The target is a transcriptional regulator with an XRE-family HTH domain, from Pseudomonadota.

Target sequence: MPTKTHVRTYLPATQEALELMGLEIAAARKARKWSETTLAERAGISRSSVQRIERGSPKAEVGMVFELASLLGIPLFGDDRRARLASSREKAPLLPQRIRTSKPKVSDEF

Starting antibody Fv, numbered sequentially along the heavy (H:) and light (L:) chains: VH: QVQLVQSGAEVKKPGASVKVSCKASGYTFTFSIVHWVRQAPGQGLEWMGEILLIYGTTNYNEKFNTRVTMTRDTSTSTVYMELSSLRSEDTAVYYCVLVAFSDSDESVDYWGQGTTVTVSS VL: DIQLTQSPSFLSASVGDRVTITCSASTSLKMLEWYQQKPGKAPKLLIYTTSNLESGVPSRFSGSGSGTEFTLTISSLQPEDFATYYCHQTQSIEWTFGQGTKLEIK

Predicted structure:
């Protein structure tokens, strides 16, 4: 059965973020003296998934990437994540349900 | 040649705080982890927690969770462990332990010389 | 929490003896480390990854084991080997050490 793999072109910043996250996951794992298998078992994913994430694959599931980072103590969204999440949850019901297609006039007199 | 040099011995009263430093030389701070391990007189080794050097994130043994703070200063290659609300049972030798990687990608553990903290009235 | 239990806790032996110290883990481990500690000194790594000798460690030391049972063997004790030995696991974020085995001269 042929497997059709699509290689997307991503912005340089995206490619750098993927590579950096993979490198940091690998480094943090090694600093704990964990094998790829040990990390995979702790995360409940396959060893091949760990290998893909450490290589910076754009096809890795974001949930798996975040789980590996969290297990390894790599901060996600900085050190204020909990506060930002609480603030975002409080504000979400106040956001407009629909974005207007024409811009209202904006005054700088505030 | 990585070396960890810890601050000198401390004598403290119950209720005080102590801050032990651990300076790494011959090593550039990277994706390494520093652990703190203590040993009470005549007792075994007890893990207190860790700090991930590049991020400054920490994981603490629940036994010390509210009393211990670990920090690092990347500009001086120094890590710190502060233990507050000291009790007599906190009398121990405190070690910093750096887990590093060699050029061959093998992990290497470096132990500081230990810092004796004595808590007495 | 991964518990490590060493056996024996205390051992008296003579120079030239063969000594075996065991470490039992509460869960299966992929690897284990062994440390030696002399009075007034920091622990010194002897064995990493279950069976690999750290640089500068004499070949009379050996490690073996898998799963939940691990051993440190000293094939012919020398005077400098009288110390306390600890097993150590890094598989969890929280490090765990065995309670120690004090090896004394008979």
């Amino acid at each position: 059965m042929p497997t059709k793999t699509h290689v997307r072109t991503y912005l340089p910043a995206t490619q750098e973020a993927l590579e950096l996250m993979g490198l940091e996951i690998a480094a943090a794992r090694k600093a704990r003296k964990w094998s790829e298998t040990t990390l995979a078992e702790r995360a409940g994913i396959s060893r091949s998934s760990v290998q893909r994430i450490e290589r910076g694959s754009p096809k890795a599931e974001v949930g798996m990437v975040f789980e590996l980072a969290s297990l390894l103590g790599i901060p996600l969204f900085g050190d204020d994540r909990r506060a930002r999440l609480a603030s975002s949850r409080e504000k979400a019901p106040l956001l407009p349900q629909r974005i207007r297609t024409s811009k209202p006039k904006v005054s700088d007199e505030f | 040649q990585v070396q960890l040099v810890q601050s000198g011995a401390e004598v403290k009263k119950p209720g005080a705080s102590v801050k032990v430093s651990c300076k790494a030389s011959g090593y550039t701070f990277t994706f390494s982890i520093v652990h703190w391990v203590r040993q009470a007189p005549g007792q075994g080794l007890e893990w207190m927690g860790e700090i991930l050097l590049i991020y400054g994130t920490t994981n603490y043994n629940e036994k010390f969770n509210t009393r211990v703070t670990m920090t690092r200063d990347t500009s001086t290659s120094t890590v710190y462990m502060e233990l507050s609300s000291l009790r007599s049972e906190d009398t121990a030798v405190y070690y910093c332990v750096l887990v590093a990687f060699s050029d061959s990608d093998e992990s290497v553990d470096y132990w500081g010389q230990g810092t004796t903290v004595t808590v007495s009235s | 929490d991964i518990q490590l239990t060493q056996s024996p806790s205390f051992l008296s032996a003579s120079v030239g003896d063969r000594v075996t110290i065991t470490c039992s883990a509460s869960t299966s481990l992929k690897m284990l480390e062994w440390y030696q500690q002399k009075p007034g000194k920091a622990p010194k790594l002897l064995i990493y990854t279950t069976s690999n000798l750290e640089s500068g460690v004499p070949s009379r030391f050996s490690g073996s084991g898998s799963g939940t049972e691990f051993t440190l063997t000293i094939s012919s004790l020398q005077p400098e080997d009288f110390a306390t030995y600890y097993c150590h696991q890094t598989q969890s974020i929280e490090w765990t050490f065995g309670q120690g085995t004090k090896l004394e001269i008979k």

All complexes described here are computer models, and all binding outcomes are predicted from them rather than measured.

Trial 1 makes the replacement H:F101R and scores level with the starting design. In CDR-H3, H:Phe101 lies against target Lys30 and Ala31. Arginine keeps only the Lys30 contact and brings two positive charges close together. That this costs nothing apparent suggests the ring is dispensable. The starting design remains the current lead.

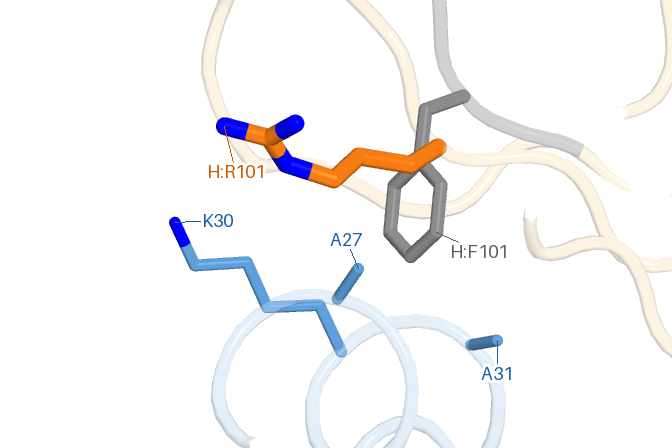
H:F101R near target Ala27, Lys30 and Ala31, with the old side chain in gray, the new one in orange and target residues in blue. In every panel, a dashed line is a polar contact in that particular model; some don't hold up in repeat predictions, and the text doesn't count them.

With H:Y55L, trial 2 is expected to be a weaker binder. H:Tyr55, in CDR-H2, hydrogen-bonds to target Glu24 and rests on Ile74 and Pro75. Leucine is hydrophobic but has neither the ring nor the hydroxyl, which may explain the loss, although the variant cannot be placed reliably on the target.

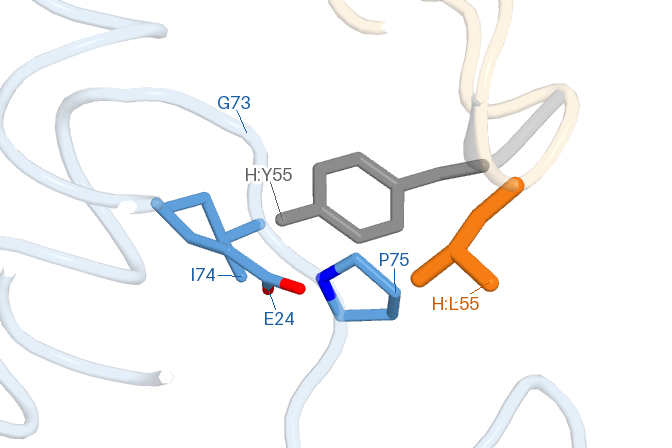
H:Y55L laid onto the earlier design's pose, with target Glu24, Ile74 and Pro75.

Trial 3, H:F101E/H:D105Y, scores about the same as the current lead. H:Glu101 only grazes target Ala27. H:Tyr105 gives up the aspartate's salt bridge to target Lys30 and settles against Trp34 and Ser35. Either the new packing offsets the losses, or these CDR-H3 contacts contribute little. Neither replacement is kept.

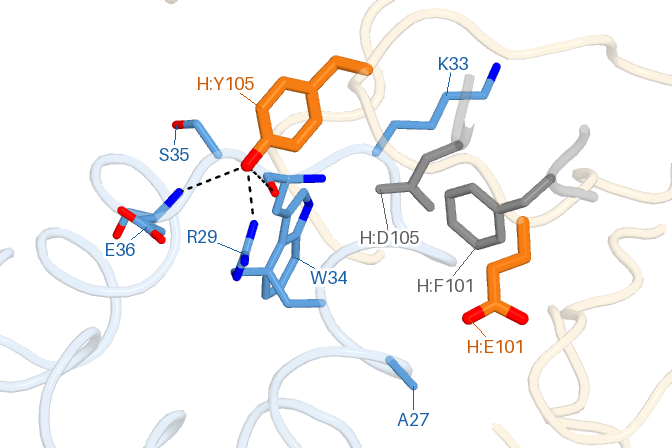
H:F101E/H:D105Y with the old binder laid onto the new pose, near target Ala27, Trp34 and Ser35.

H:D105R, in trial 4, also leaves the predicted binding essentially unchanged. Reversing the charge removes the salt bridge to target Lys30, and the arginine finds no lasting partner. This isolated change suggests the bridge is worth little, as is common for ion pairs open to water.

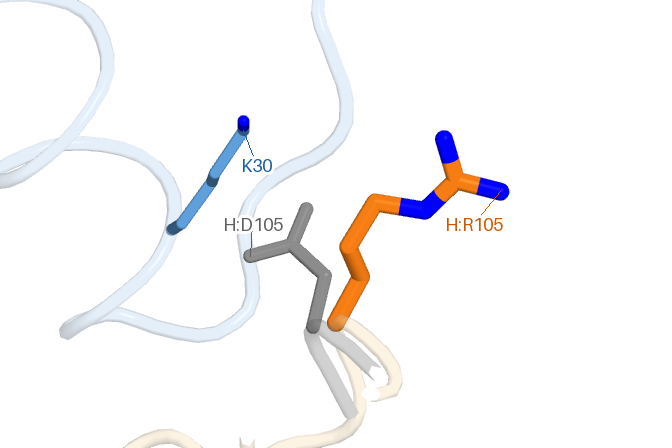
H:D105R and target Lys30.

Trial 5 combines H:I33K/H:D105I and scores far below the current lead. H:Ile33, in CDR-H1, normally sits against target Ala31 and Arg32, but the variant has no dependable pose. Since H:105 has tolerated other residues, the likelier culprit is a positive charge placed beside target Arg32, though the pair does not isolate it.

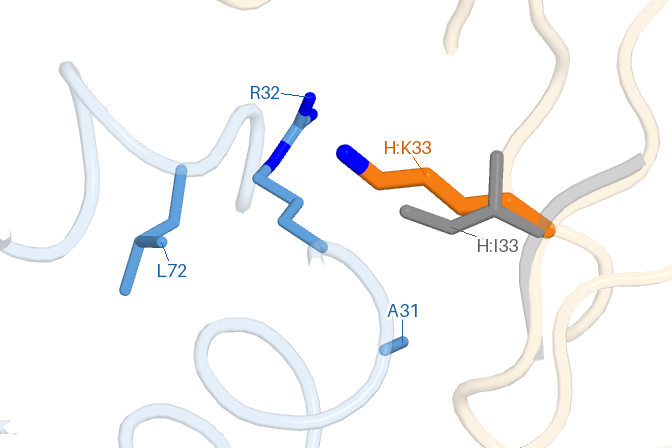
H:I33K laid onto the earlier design's pose, with target Ala31, Arg32 and Leu72.

In trial 6, H:T57N/H:S107Q is expected to bind more weakly. H:Thr57, in CDR-H2, hydrogen-bonds to the backbone of target Gly73 and touches Pro75, while H:Ser107, in CDR-H3, lies against target Lys33. Both replacements are larger polar residues, but the modeled complex is too uncertain to show which is responsible.

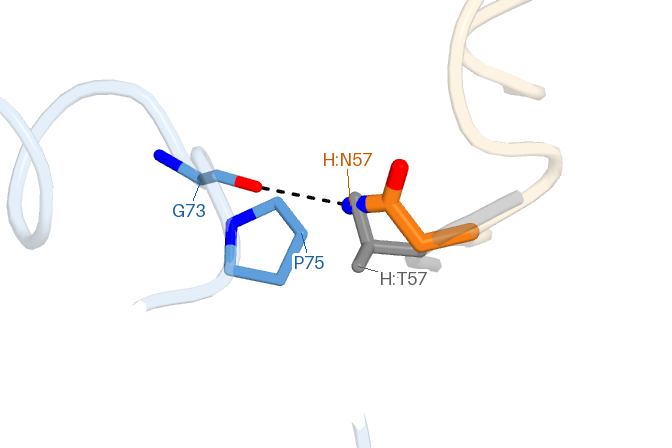
H:T57N beside target Gly73 and Pro75.

Trial 7, H:L52F/L:I93Y, scores on a par with the current lead. H:Phe52 trades the leucine's contact with target Gly73 for one with Ala28. In CDR-L3, L:Ile93 touches only target Trp34, whereas tyrosine also reaches Arg32, Arg42 and Leu71 and hydrogen-bonds to the Leu71 backbone. L:Met31 picks up target Ser35 as well. The contacts do not explain why this broader interface brings no gain, and the pair is dropped.

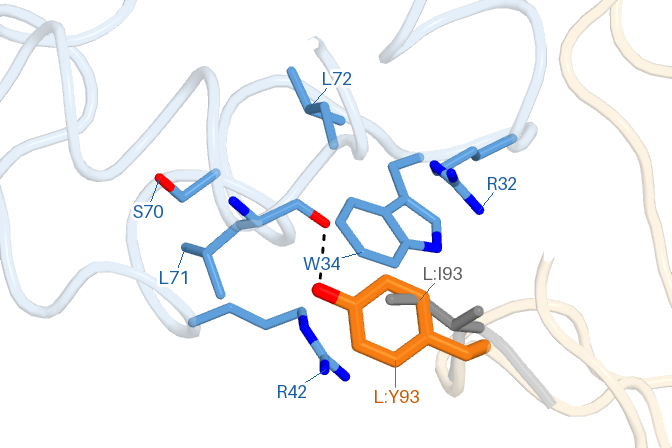
L:I93Y among target Arg32, Trp34, Arg42 and Leu71.

For trial 8, L:S92N gives no appreciable change in predicted binding. The CDR-L3 serine only brushes target Trp34 and Arg42. Asparagine forms a hydrogen bond to Arg42, while H:Asp105 stops packing against target Lys30. The new bond may merely substitute for one with water.

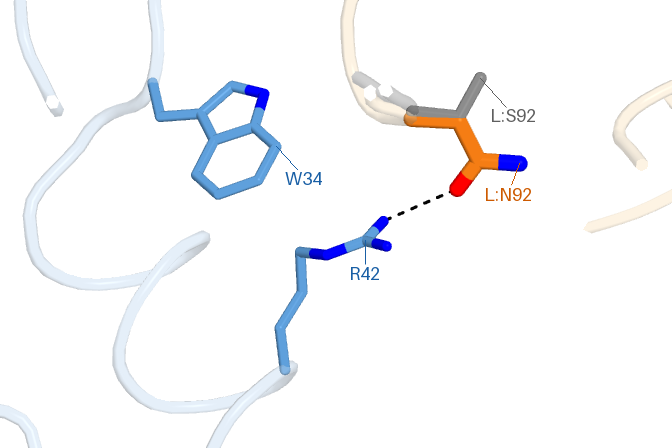
L:S92N beside target Trp34 and Arg42.

Trial 9 tests H:T57N/H:S107F and scores level with the current lead. H:Asn57 preserves both the bond to the target Gly73 backbone and the Pro75 contact. H:Phe107 keeps the serine's contact with target Lys33 and adds Lys30. The comparison with trial 6 casts suspicion on H:Gln107 there, although phenylalanine could instead be masking a cost of the asparagine. Neither replacement is carried forward.

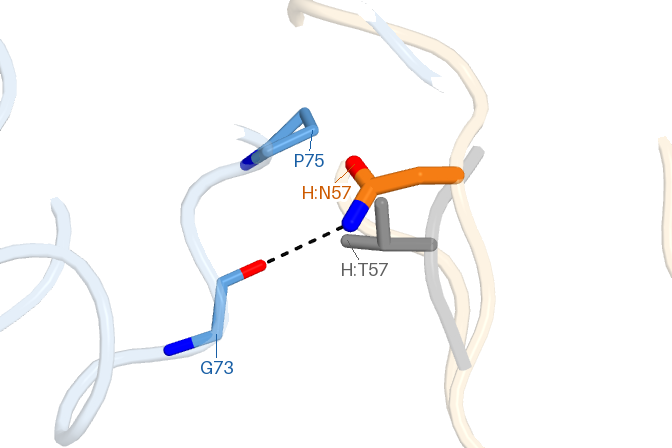
H:T57N with target Gly73 and Pro75.

The pair H:I33P/H:F101W, trial 10, is expected to be a much weaker binder. The original residues both touch target Ala31, and the variant finds no convincing pose. Proline removes a backbone NH and could distort CDR-H1. The earlier tolerance at H:101 points toward that explanation, but the bulk of tryptophan cannot be excluded.

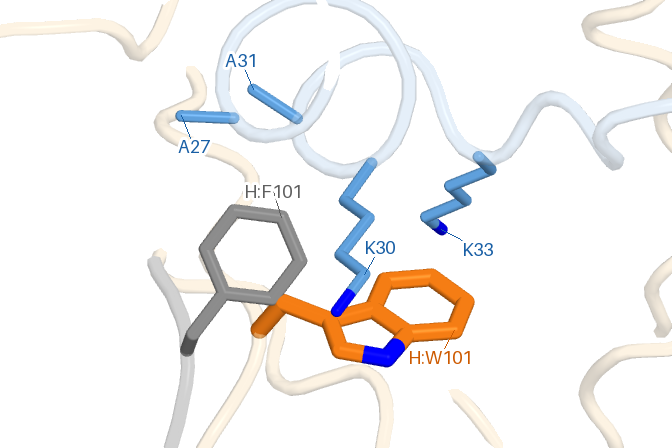
H:F101W near target Ala27, Lys30, Ala31 and Lys33.

Trial 11, L:I93V, scores much the same as the current lead. Valine is one carbon smaller than isoleucine and still rests on target Trp34, so a small branched hydrophobe appears sufficient here. The isoleucine stays.

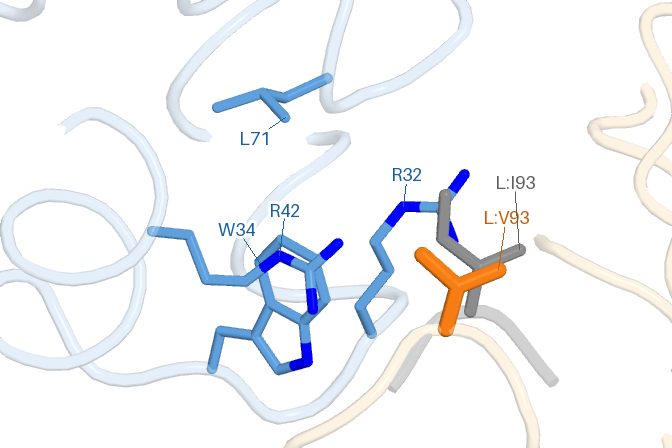
L:I93V with target Arg32, Trp34, Arg42 and Leu71.

With H:Y55V, trial 12 scores far below the current lead. No trustworthy pose emerges, but valine cannot supply the tyrosine's hydrogen bond to target Glu24 and is probably too short to cover Ile74 and Pro75. Its larger loss compared with leucine suggests that reach matters as well as the hydroxyl.

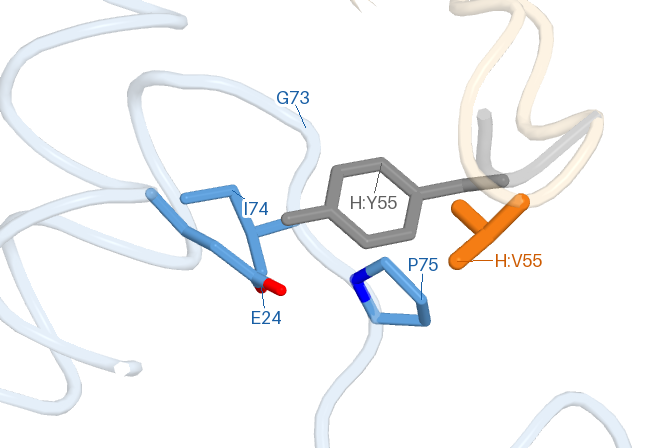
H:Y55V laid onto the earlier design's pose, with target Glu24, Ile74 and Pro75.

Trial 13 introduces H:I33Y and is expected to be a stronger binder. Tyrosine retains the isoleucine's contacts with target Ala31 and Arg32, extends to Ala28, and hydrogen-bonds to both Arg32 and the Leu72 backbone. L:Lys30 also gains a contact with target Thr37. The small alanines seem to leave room for a ring on this helix face, with polar partners in reach of its hydroxyl. This design becomes the current lead.

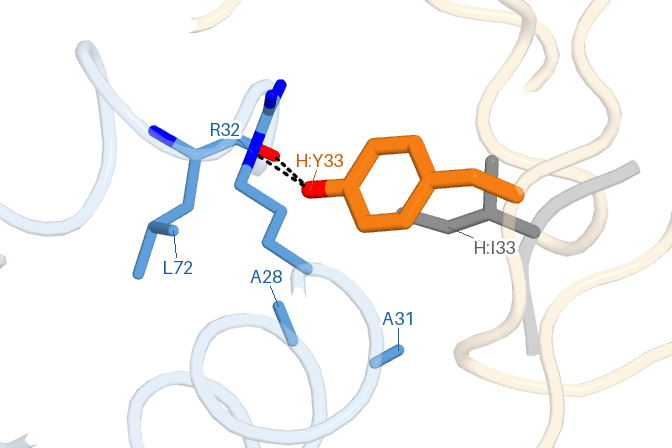
H:I33Y with target Ala28, Ala31, Arg32 and Leu72.

H:D103E, in trial 14, scores even with that design. Neither aspartate nor glutamate at this CDR-H3 position holds a steady contact with the target, so the extra methylene presumably has nothing to act on. It is not kept.

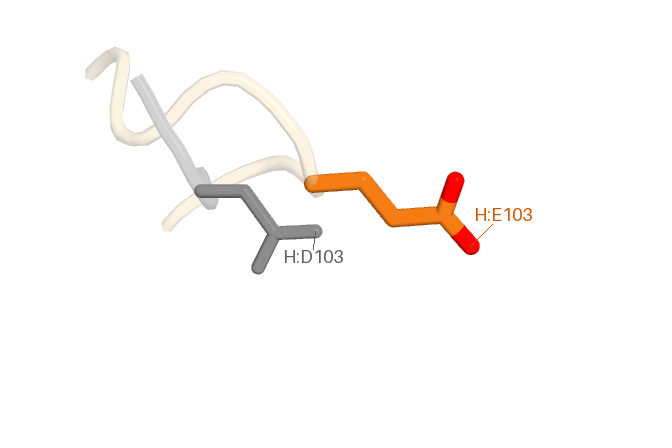
H:D103E, with no target residue close enough to be drawn.

In trial 15, L:Q91Y scores above the current lead. The CDR-L3 glutamine engages the target through a backbone hydrogen bond to Trp34. Tyrosine keeps that bond, lies against target Thr38 and Arg42, and hydrogen-bonds to Glu41, although L:Lys30 loses its Thr37 contact. As at H:33, the gain plausibly comes from a ring that covers a helix surface while its hydroxyl finds a partner. L:Q91Y joins H:I33Y in the current lead.

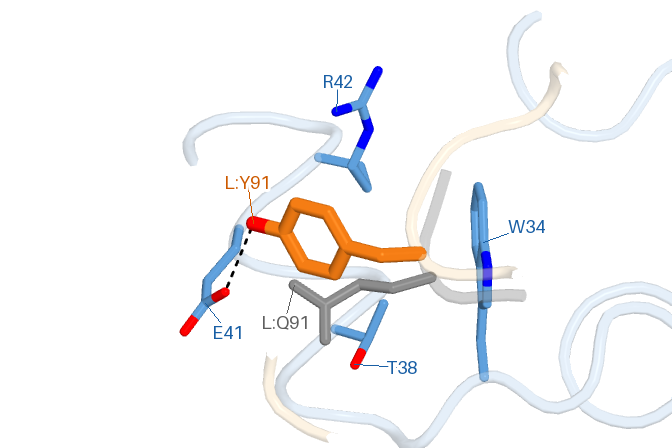
L:Q91Y with target Trp34, Thr38, Glu41 and Arg42.

Trial 16, L:K30R/L:T90L, is expected to bind more strongly than the current lead. In CDR-L1, arginine maintains the lysine's salt bridge to target Glu41. In CDR-L3, leucine keeps the backbone hydrogen bond to target Trp34 and packs against Lys33, which the threonine no longer does in the current lead. L:Ile93 gains target Leu71, while L:Tyr91 loses its backbone bond to Trp34. Leucine would suit the hydrocarbon stem of a lysine, but neither replacement is tested alone, so the credit stays with the pair. Both are carried forward.

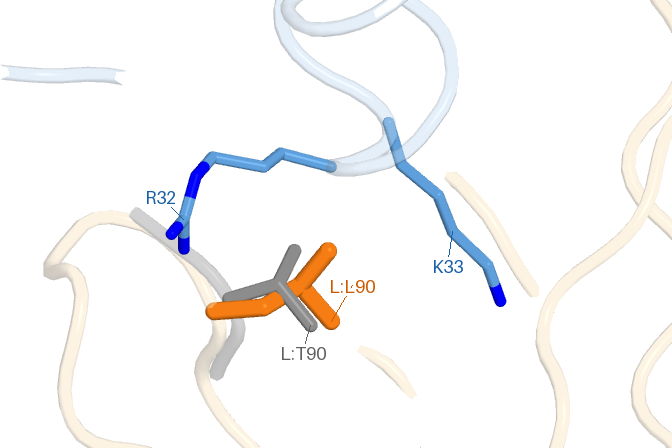
L:T90L beside target Arg32 and Lys33.

Trial 17 makes L:R30Y/L:I93M and scores below the current lead. L:Tyr30 abandons the salt bridge to target Glu41 and touches Ser35 instead. L:Met93 keeps the isoleucine's contacts with target Arg32 and Trp34 but misses Leu71. Either loss could account for the drop, and both replacements are discarded.

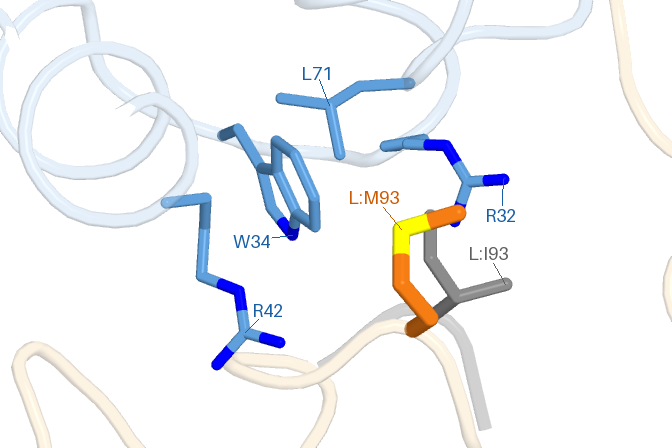
L:I93M among target Arg32, Trp34, Arg42 and Leu71.

With L:I93D, trial 18 is expected to be a weaker binder. Where isoleucine packs against target Arg32, Trp34 and Leu71, aspartate only skims Arg32, Trp34 and Arg42. Despite the two arginines, it forms no salt bridge. Together with the tolerance for valine, this suggests the site rewards nonpolar surface more than complementary charge.

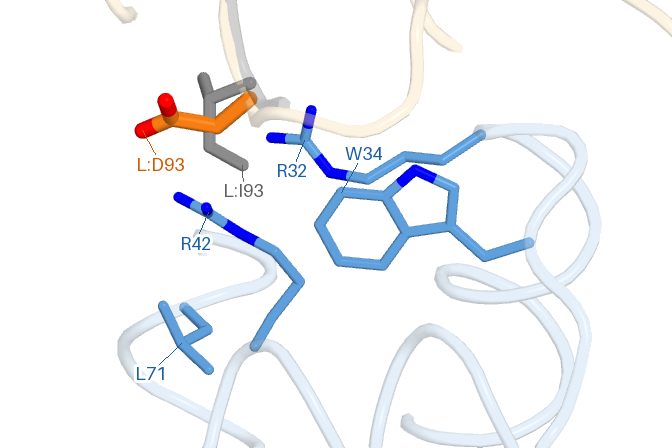
L:I93D among target Arg32, Trp34, Arg42 and Leu71.

The best design overall is that of trial 16, H:I33Y/L:K30R/L:T90L/L:Q91Y, which scores far above the starting design and has a confidently modeled interface.

Final sequence: VH: QVQLVQSGAEVKKPGASVKVSCKASGYTFTFSYVHWVRQAPGQGLEWMGEILLIYGTTNYNEKFNTRVTMTRDTSTSTVYMELSSLRSEDTAVYYCVLVAFSDSDESVDYWGQGTTVTVSS VL: DIQLTQSPSFLSASVGDRVTITCSASTSLRMLEWYQQKPGKAPKLLIYTTSNLESGVPSRFSGSGSGTEFTLTISSLQPEDFATYYCHQLYSIEWTFGQGTKLEIK

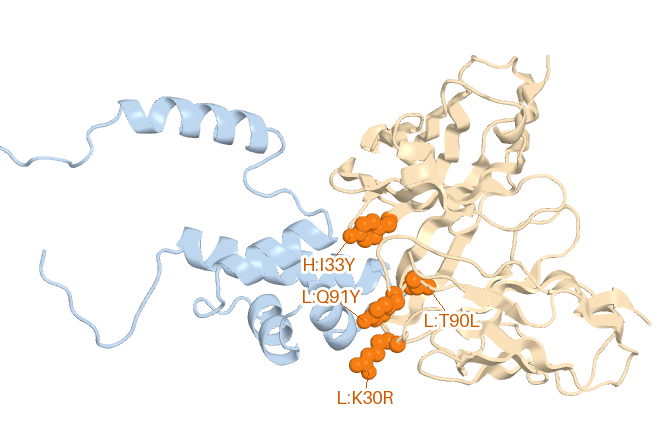
The final complex, with the target in pale blue, the binder in pale orange and the side chains that differ from the start as orange spheres.

The predictions favor a binder that grips the target's Glu24 to Arg42 stretch and the neighboring Leu71 to Pro75 segment with tyrosines that both pack and hydrogen-bond. H:Tyr33 covers target Ala28, Ala31 and Arg32 and bonds to Arg32 and the Leu72 backbone. H:Tyr55 links target Glu24 with Ile74 and Pro75, and L:Tyr91 lies on target Thr38 and Arg42 while bonding to Glu41. Around them, the models favor a branched hydrophobe at L:93 against target Trp34, and leucine at L:90 on target Lys33 together with a positive residue at L:30 facing Glu41.

The favored design also retains salt bridges from H:Glu50 to target Arg32 and from H:Asp109 and L:Glu33 to target Lys33, along with H:Phe31 on target Glu24, Ala27, Ala28 and Ile74. None of these binder residues is varied, so their importance is untested. The replacements tried at H:101, H:103, H:105 and L:92 yield no predicted gain, and the salt bridge to target Lys30 appears expendable.

The predictions argue against leucine or valine at H:55 and aspartate at L:93. On the less certain evidence of paired replacements, they also disfavor lysine or proline at H:33, glutamine at H:107, and giving up the positive charge at L:30.